Target: HTH LytTR-type domain-containing protein, from *Chitinophaga caeni*.

Target sequence: MSSRISYFYRDGNNVFIRLITGDDYILNQSLDAIETRLDNRYFFRVTRYMIANHDAIIAYHPLKHGKLGLTLRPEYREPVYVSKPTARKFKQWFEV

Starting binder, a nanobody numbered sequentially along its chain: QVQLVESGGGLVQAGGSLRLSCAASGYTGGFKAIGWFRQAPGKEREGVAAMSGNGGTTLYADSVKGRFTISRDKGKNTVYLQMDSLKPEDTATYYCAALPASLYYTGPFQWGQGTQVTVSS

The two are predicted to dock like this:
């Protein structure tokens, strides 16, 4: 179905698609497998448990120790951080 | 407060070309997206071209596709609008606007003065 995907996330042993609508659907694939199939212009592995659509990331805010906090649409149940080693690659991907 | 400053407008004959520039002052961070808009007298402001993401994903109004090209210079933190095959109906004040990538920027959106493009027949 053509509803726009906001992000893929792992919760426990399951991987889910979350749509812009807030609807969740379960997948029978790992995030690693999903990542290899996605167009990297539009999707980025923001943390070990989440791959996010560029459009789903409203903005980032710098945190201690070089991490980045993300503001997502729809909001995820807990704070999502980009690690220090990934932060430069994330900004290069995210920014015009 | 961030100001976006447009430049490069002028008077040009139909069929000619101009390159507009958009530069930010007072802000050194990145942008999630940047776009060009235009407004002719007596008309509403309309979107012309936009760019987002690292791949330079671009969108154009149908009226300018194939004639206008949005681009950026990463080194100068500057965005351009190359306008070729200009027509009298492209006459307008051109504005740029941007979405900040970082929450450090929290000002209300405000249009700049723009840059005038006048295309004579």

Every structure here is computed, and each change in binding is a structure prediction model's confidence in that variant's interface, not a laboratory measurement.

## Trial 1

Q: Is S52A + S102T + T106D likely to make the binder stickier toward the target?

A: Yes, likely stickier by prediction, so all three substitutions are carried forward. In CDR2, position 52 only grazes the target's H54 and V96, as serine or as alanine. In CDR3, S102 rests against the target's Y60, and T102 does the same. Position 106, also in CDR3, has no steady contact either way. Binder L103 loses its contact with A59 and its backbone hydrogen bond to Y60, so the listed contacts don't explain the gain. One possibility is that threonine's extra methyl group suits the aromatic ring of Y60.

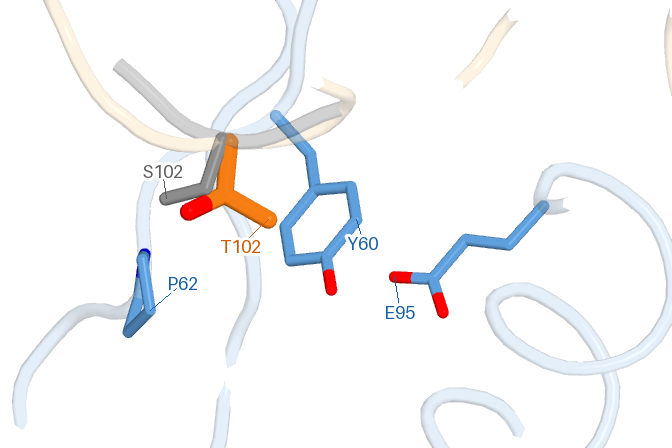
Close-up of S102T near target residues Y60, P62 and E95, with the old side chain gray, the new one orange and the target blue. These views use one predicted model apiece and draw its polar contacts as dashes; only those that persist from model to model count as bonds in the text.

## Trial 2

Q: If you have time, could you check for me whether N54D + P100A gives the target a stronger partner than the running best?

A: No, a much weaker one is predicted, and the running best stands. N54, in CDR2, is busy: its side chain hydrogen-bonds to the backbone of the target's Q92 and lies against W93, while its own backbone bonds to the backbones of W93 and E95. P100, in CDR3, just reaches I58. The model cannot place the variant with confidence, so its new contacts can't be read. Aspartate brings a negative charge close to the target's negative E95, which may be part of the problem, though P100A changes at the same time.

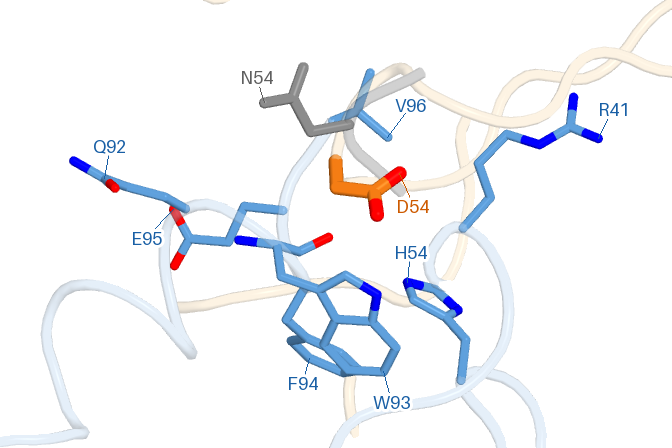
Close-up of N54D, laid onto the earlier design's pose, with target residues R41, H54, Q92, W93, F94, E95 and V96.

## Trial 3

Q: Does G53S + P100R confer improved recognition of the target?

A: No, recognition is predicted to worsen greatly, and neither substitution is kept. G53, in CDR2, sits lightly against H54, W93, F94, E95 and V96 of the target, and P100 in CDR3 brushes I58. No reliable placement emerges for the variant. Glycine has no side chain, so even a small serine may crowd a spot with five target residues around it. Arginine at 100 is also far larger than proline, and the pair can't be separated.

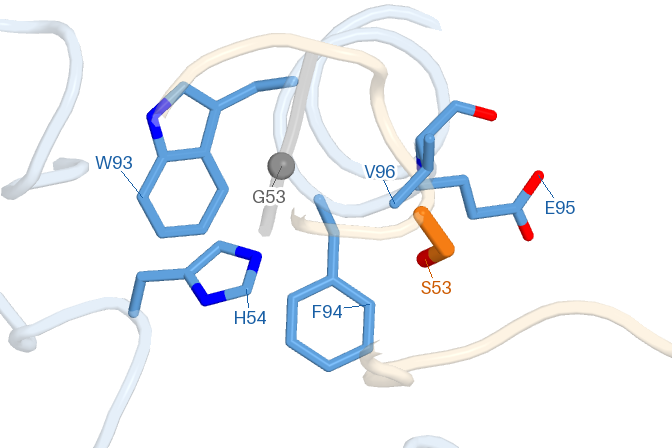
Close-up of G53S, laid onto the earlier design's pose, with target residues H54, W93, F94, E95 and V96.

## Trial 4

Q: Is F31Y + A101G likely to make the binder stickier toward the target?

A: No, likely far less sticky by prediction; the running best is unchanged. F31, in CDR1, holds V96 of the target through a bond between backbones. A101, in CDR3, pairs backbone to backbone with Y60 and nestles against Y60, F94 and E95. The variant's position is too uncertain to show what replaces these contacts. Glycine removes the small methyl group that A101 offers those three residues, a plausible loss, but F31Y may contribute too.

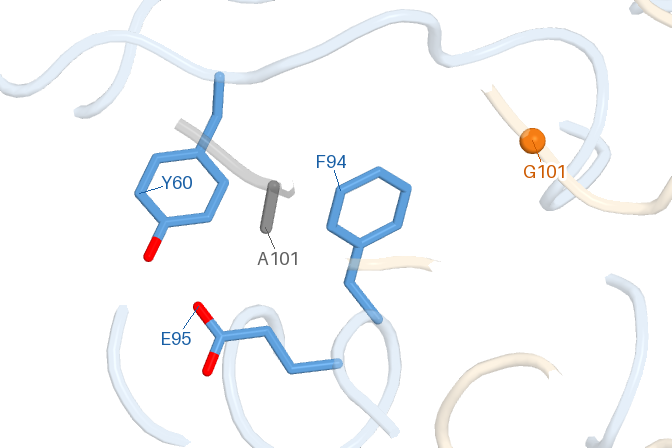
Close-up of A101G, laid onto the earlier design's pose, with target residues Y60, F94 and E95.

## Trial 5

Q: If you have time, could you check for me whether F31P + K32R + N54W gives the target a stronger partner than the running best?

A: No, a far weaker one is predicted, so nothing is carried forward. F31 and K32 are neighbors in CDR1. F31 bonds to V96 backbone to backbone; K32 lies along the target's H54 and F94, and its side chain hydrogen-bonds to the backbone of I57. N54 makes the CDR2 contacts with Q92, W93 and E95 described above. The model finds no trustworthy placement for the variant. Tryptophan is much bulkier than asparagine and may not fit beside W93, but three changes at once leave the cause open.

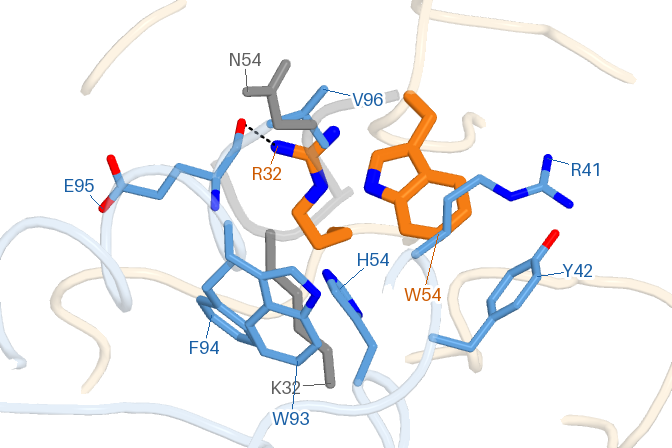
Close-up of K32R and N54W, with target residues R41, Y42, H54, W93, F94, E95 and V96.

## Trial 6

Q: Does K32N + N54H + T57Y confer improved recognition of the target?

A: No, recognition is predicted to worsen sharply, and the running best holds. K32 again stands to lose its contacts with H54, F94 and the backbone of I57, and N54 those with Q92, W93 and E95. T57, in CDR2, only skims the target's Y42. The variant has no dependable pose. Asparagine is shorter than lysine and uncharged, so it may fail to reach what K32 reaches; the other two substitutions could matter as much.

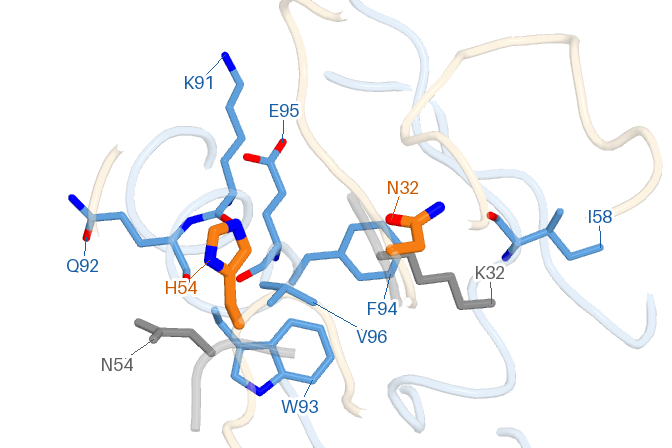
Close-up of K32N and N54H, laid onto the earlier design's pose, with target residues I58, K91, Q92, W93, F94, E95 and V96.

## Trial 7

Q: Is G30S + T102G likely to make the binder stickier toward the target?

A: No, likely much less sticky by prediction, and both substitutions are dropped. G30, in CDR1, comes only just within reach of the target's E95. T102, in CDR3, rests against Y60. The model can't settle on a placement for the variant. Glycine leaves position 102 with no side chain to set against the ring of Y60, which may explain some of the drop, although G30S isn't tested separately.

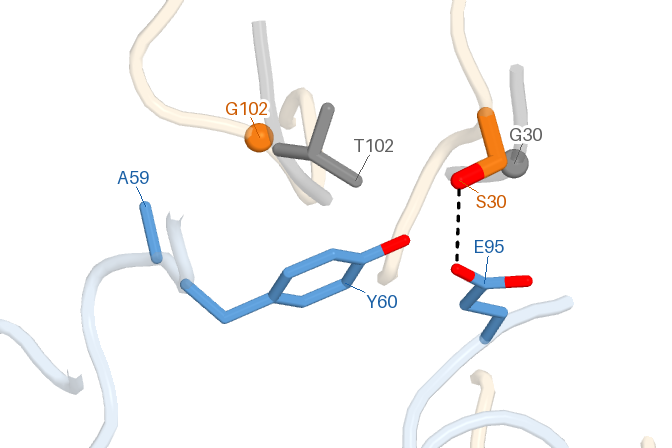
Close-up of T102G and G30S, with target residues A59, Y60 and E95.

## Trial 8

Q: If you have time, could you check for me whether T57N + A101L gives the target a stronger partner than the running best?

A: No, a much weaker one is predicted; the running best remains. T57 makes slight contact with Y42, while A101 bonds to the backbone of Y60 and sits close against Y60, F94 and E95. No confident arrangement is found for the variant. Leucine is considerably larger than alanine and may be too big for the space among those three target residues. T57N could share the blame.

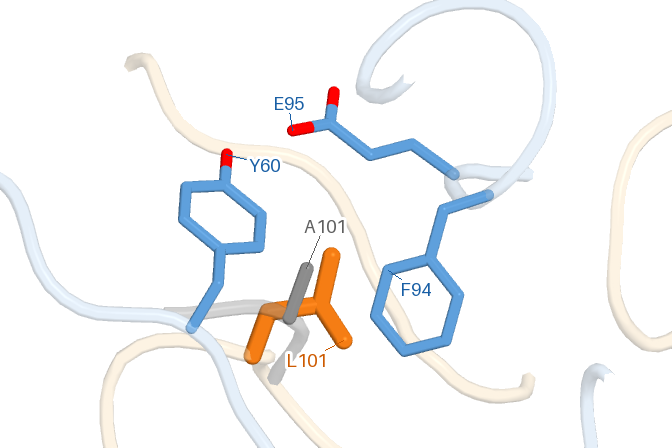
Close-up of A101L, with target residues Y60, F94 and E95.

## Trial 9

Q: Does T57I + Y104P confer improved recognition of the target?

A: Yes, recognition is predicted to improve, and both substitutions join the running best. T57 had little more than a light touch on Y42; I57 presses against R41, Y42 and H54 of the target. Position 104, in CDR3, has no steady contact as tyrosine or as proline. Elsewhere, the backbone of G53 gains a hydrogen bond to H54, while the N54 side chain gives up its bond to the backbone of Q92. Isoleucine's larger, greasier side chain probably accounts for the broader contact at 57, though Y104P can't be ruled out as a contributor to the gain.

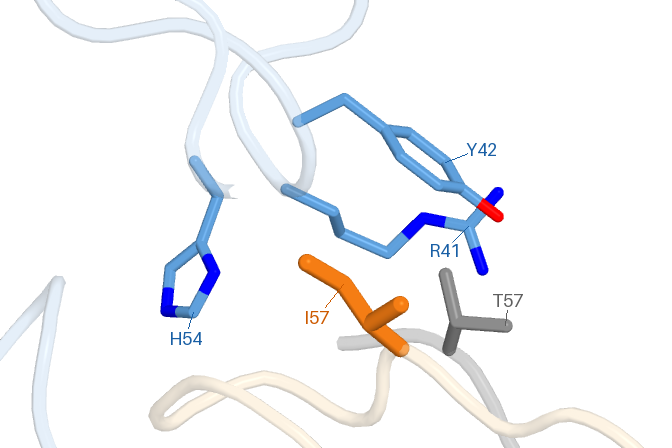
Close-up of T57I, with target residues R41, Y42 and H54.

## Trial 10

Q: Is G30R + K32N + Y105R likely to make the binder stickier toward the target?

A: No, likely far less sticky by prediction, and the running best is kept. G30 lies at the fringe of E95, K32 contacts H54, F94 and the backbone of I57, and Y105, in CDR3, barely meets I58. The variant's pose is unreliable. R30 would put a positive charge near the negative E95, yet that attraction evidently doesn't rescue the design. The loss of lysine's length and charge at 32 is one candidate reason, as in the earlier trial of K32N.

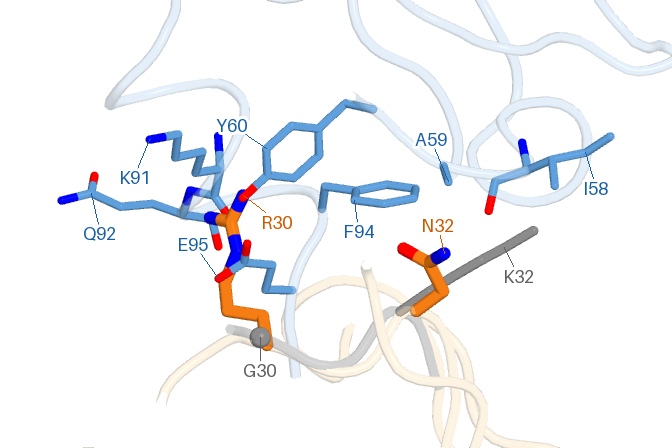
Close-up of K32N and G30R, laid onto the earlier design's pose, with target residues I58, A59, Y60, K91, Q92, F94 and E95.

## Trial 11

Q: If you have time, could you check for me whether N54G + I57S + T102S gives the target a stronger partner than the running best?

A: No, a far weaker one is predicted, and all three are set aside. N54 still bonds through its backbone to W93 and E95 and lies against W93; I57 covers R41, Y42 and H54; T102 touches Y60. The model gives no firm placement for the variant. All three substitutions shrink a side chain that meets the target, so lost contact surface is a reasonable guess, without showing which one matters most.

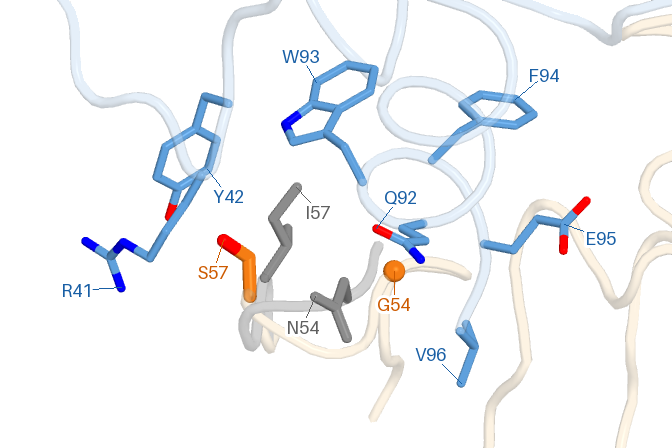
Close-up of I57S and N54G, laid onto the earlier design's pose, with target residues R41, Y42, Q92, W93, F94, E95 and V96.

## Trial 12

Q: Does L103I + Y105H confer improved recognition of the target?

A: No; recognition is predicted to be about the same, and the running best stays as it was. L103, in CDR3, lies against the target's A59 and bonds backbone to backbone with Y60. I103 keeps only a faint contact with A59 and loses that bond, while neighboring P104 moves against A59. Position 105 grazes I58 as tyrosine or histidine. The new P104 contact may offset what position 103 gives up.

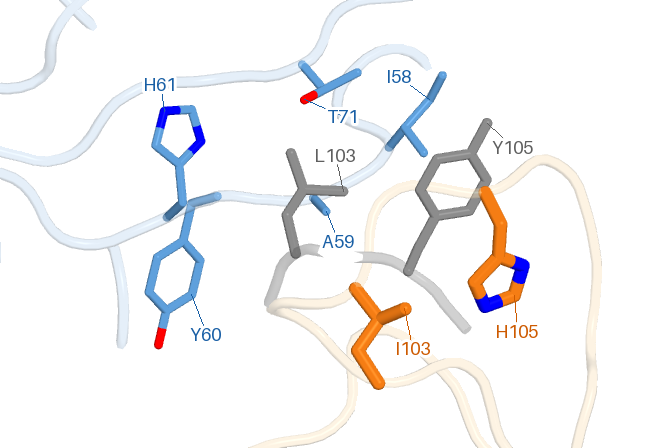
Close-up of L103I and Y105H, with target residues I58, A59, Y60, H61 and T71.

## Trial 13

Q: Is A52Y + G53N likely to make the binder stickier toward the target?

A: No, likely much less sticky by prediction, so neither substitution survives. A52 sits lightly by H54 and V96, and the backbone of G53 hydrogen-bonds to H54. No credible pose is available for the variant. Both new side chains are larger in a tight part of CDR2, so crowding is the likeliest reading, with no way to divide it between them.

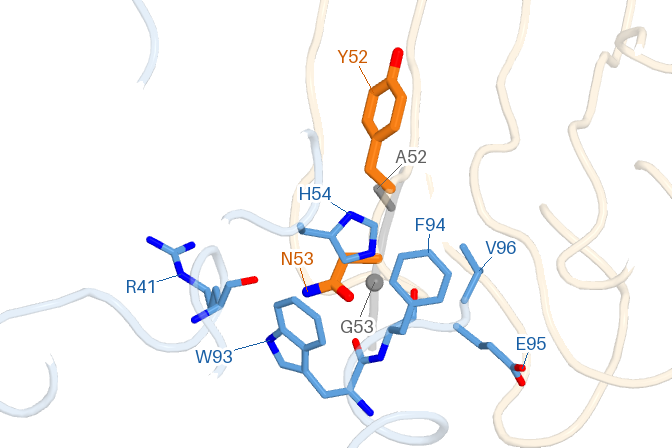
Close-up of G53N and A52Y, laid onto the earlier design's pose, with target residues R41, H54, W93, F94, E95 and V96.

## Trial 14

Q: If you have time, could you check for me whether F31N + A52S + G53P gives the target a stronger partner than the running best?

A: No, a much weaker one is predicted, and the running best continues. At stake are F31's backbone bond to V96, A52's light contact with H54 and V96, and G53's backbone bond to H54. The variant can't be placed with confidence. Proline, like serine and asparagine before it, adds bulk where glycine has none, which may hurt; F31N also replaces an aromatic side chain with a polar one.

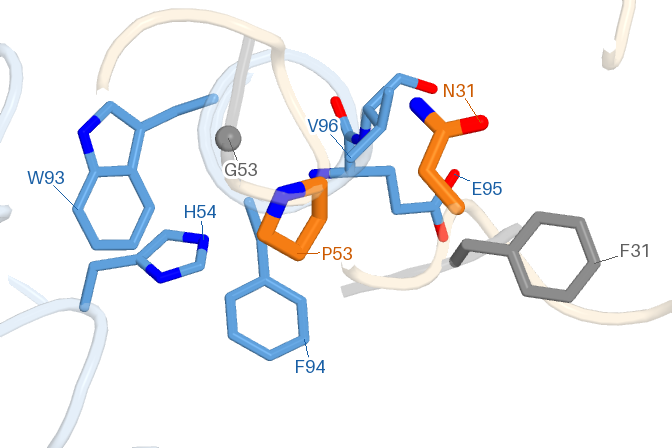
Close-up of G53P and F31N, laid onto the earlier design's pose, with target residues H54, W93, F94, E95 and V96.

## Trial 15

Q: Does G30S + K32R + G55R confer improved recognition of the target?

A: No, recognition is predicted to worsen greatly, and the running best stands. Here the new contacts can be read, and several look attractive. S30 hydrogen-bonds to E95 and rests against it. R32 shifts its side-chain bond from the backbone of I57 to that of I58, touching I58 and F94 but no longer H54. In CDR2, G55 had no steady contact, whereas R55 lies against the target's R41. A101 loses its packing on Y60 and E95. Two positive charges meeting at R55 and R41 may be costly, but the contacts don't fully explain so large a drop.

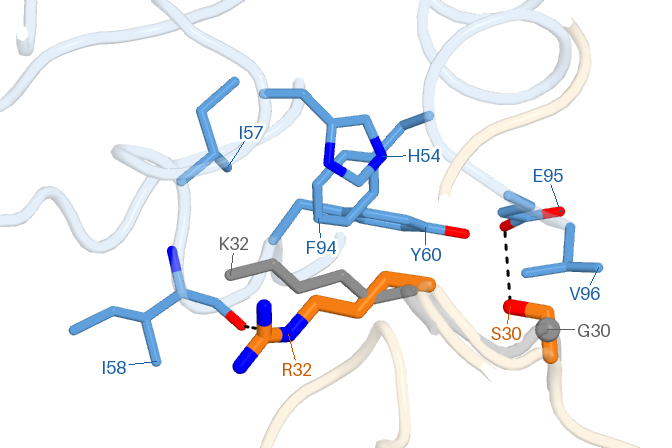
Close-up of K32R and G30S, with target residues H54, I57, I58, Y60, F94, E95 and V96.

## Trial 16

Q: Is A52S + I57T + T102S likely to make the binder stickier toward the target?

A: No, likely less sticky by prediction, and the running best is retained. These substitutions restore the starting residues at three positions. S52 and S102 keep the contacts of A52 and T102, but T57 falls back to a slight touch on Y42, giving up R41 and H54. The G53 backbone bond to H54 also disappears, as does A101's packing on Y60. Losing isoleucine's greasy surface is the clearest likely cause, though not an isolated one.

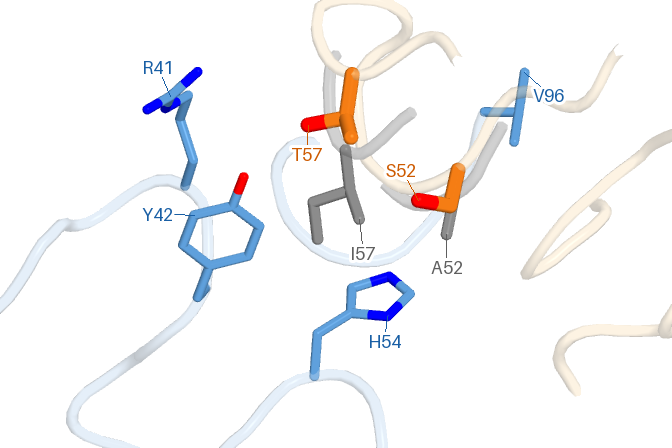
Close-up of I57T and A52S, with target residues R41, Y42, H54 and V96.

## The final design

The overall best is the design from trial 9. It carries S52A, T57I, S102T, Y104P and T106D, and is predicted to be far better than the start, with moderate confidence in its interface.

Final binder sequence: QVQLVESGGGLVQAGGSLRLSCAASGYTGGFKAIGWFRQAPGKEREGVAAMAGNGGITLYADSVKGRFTISRDKGKNTVYLQMDSLKPEDTATYYCAALPATLPYDGPFQWGQGTQVTVSS

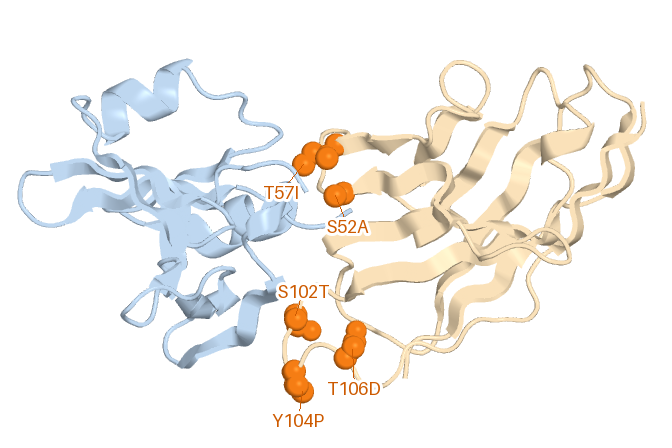
The whole final complex, target pale blue and binder pale orange, with the side chains that differ from the start as orange spheres.

## What this target wants from a binder

The predictions favor a greasy, medium-sized side chain at 57, against R41, Y42 and H54. Isoleucine arrives with a gain, while designs with serine, threonine, asparagine or tyrosine there all fare worse, always alongside other changes.

Next to it, they favor glycine at 53 and asparagine at 54, facing H54, W93 and E95. Every replacement tried at either position comes with a large drop, so added bulk at 53 and any change at 54 look risky. Small alanine suits 52.

In CDR1, K32 reaches H54, F94 and the backbone of I57, and neither asparagine nor arginine replaces it successfully. F31 is best left alone, since its backbone holds V96. In CDR3, alanine fits 101 better than glycine or leucine, and threonine at 102 suits Y60. Position 103 tolerates leucine or isoleucine.

M51, I34 and framework R72 all meet V96 and are never varied, so keeping them is simply the cautious choice. Extra positive charge near R41 is best avoided. Because substitutions always come in groups, each of these lessons is a lean, not a proof.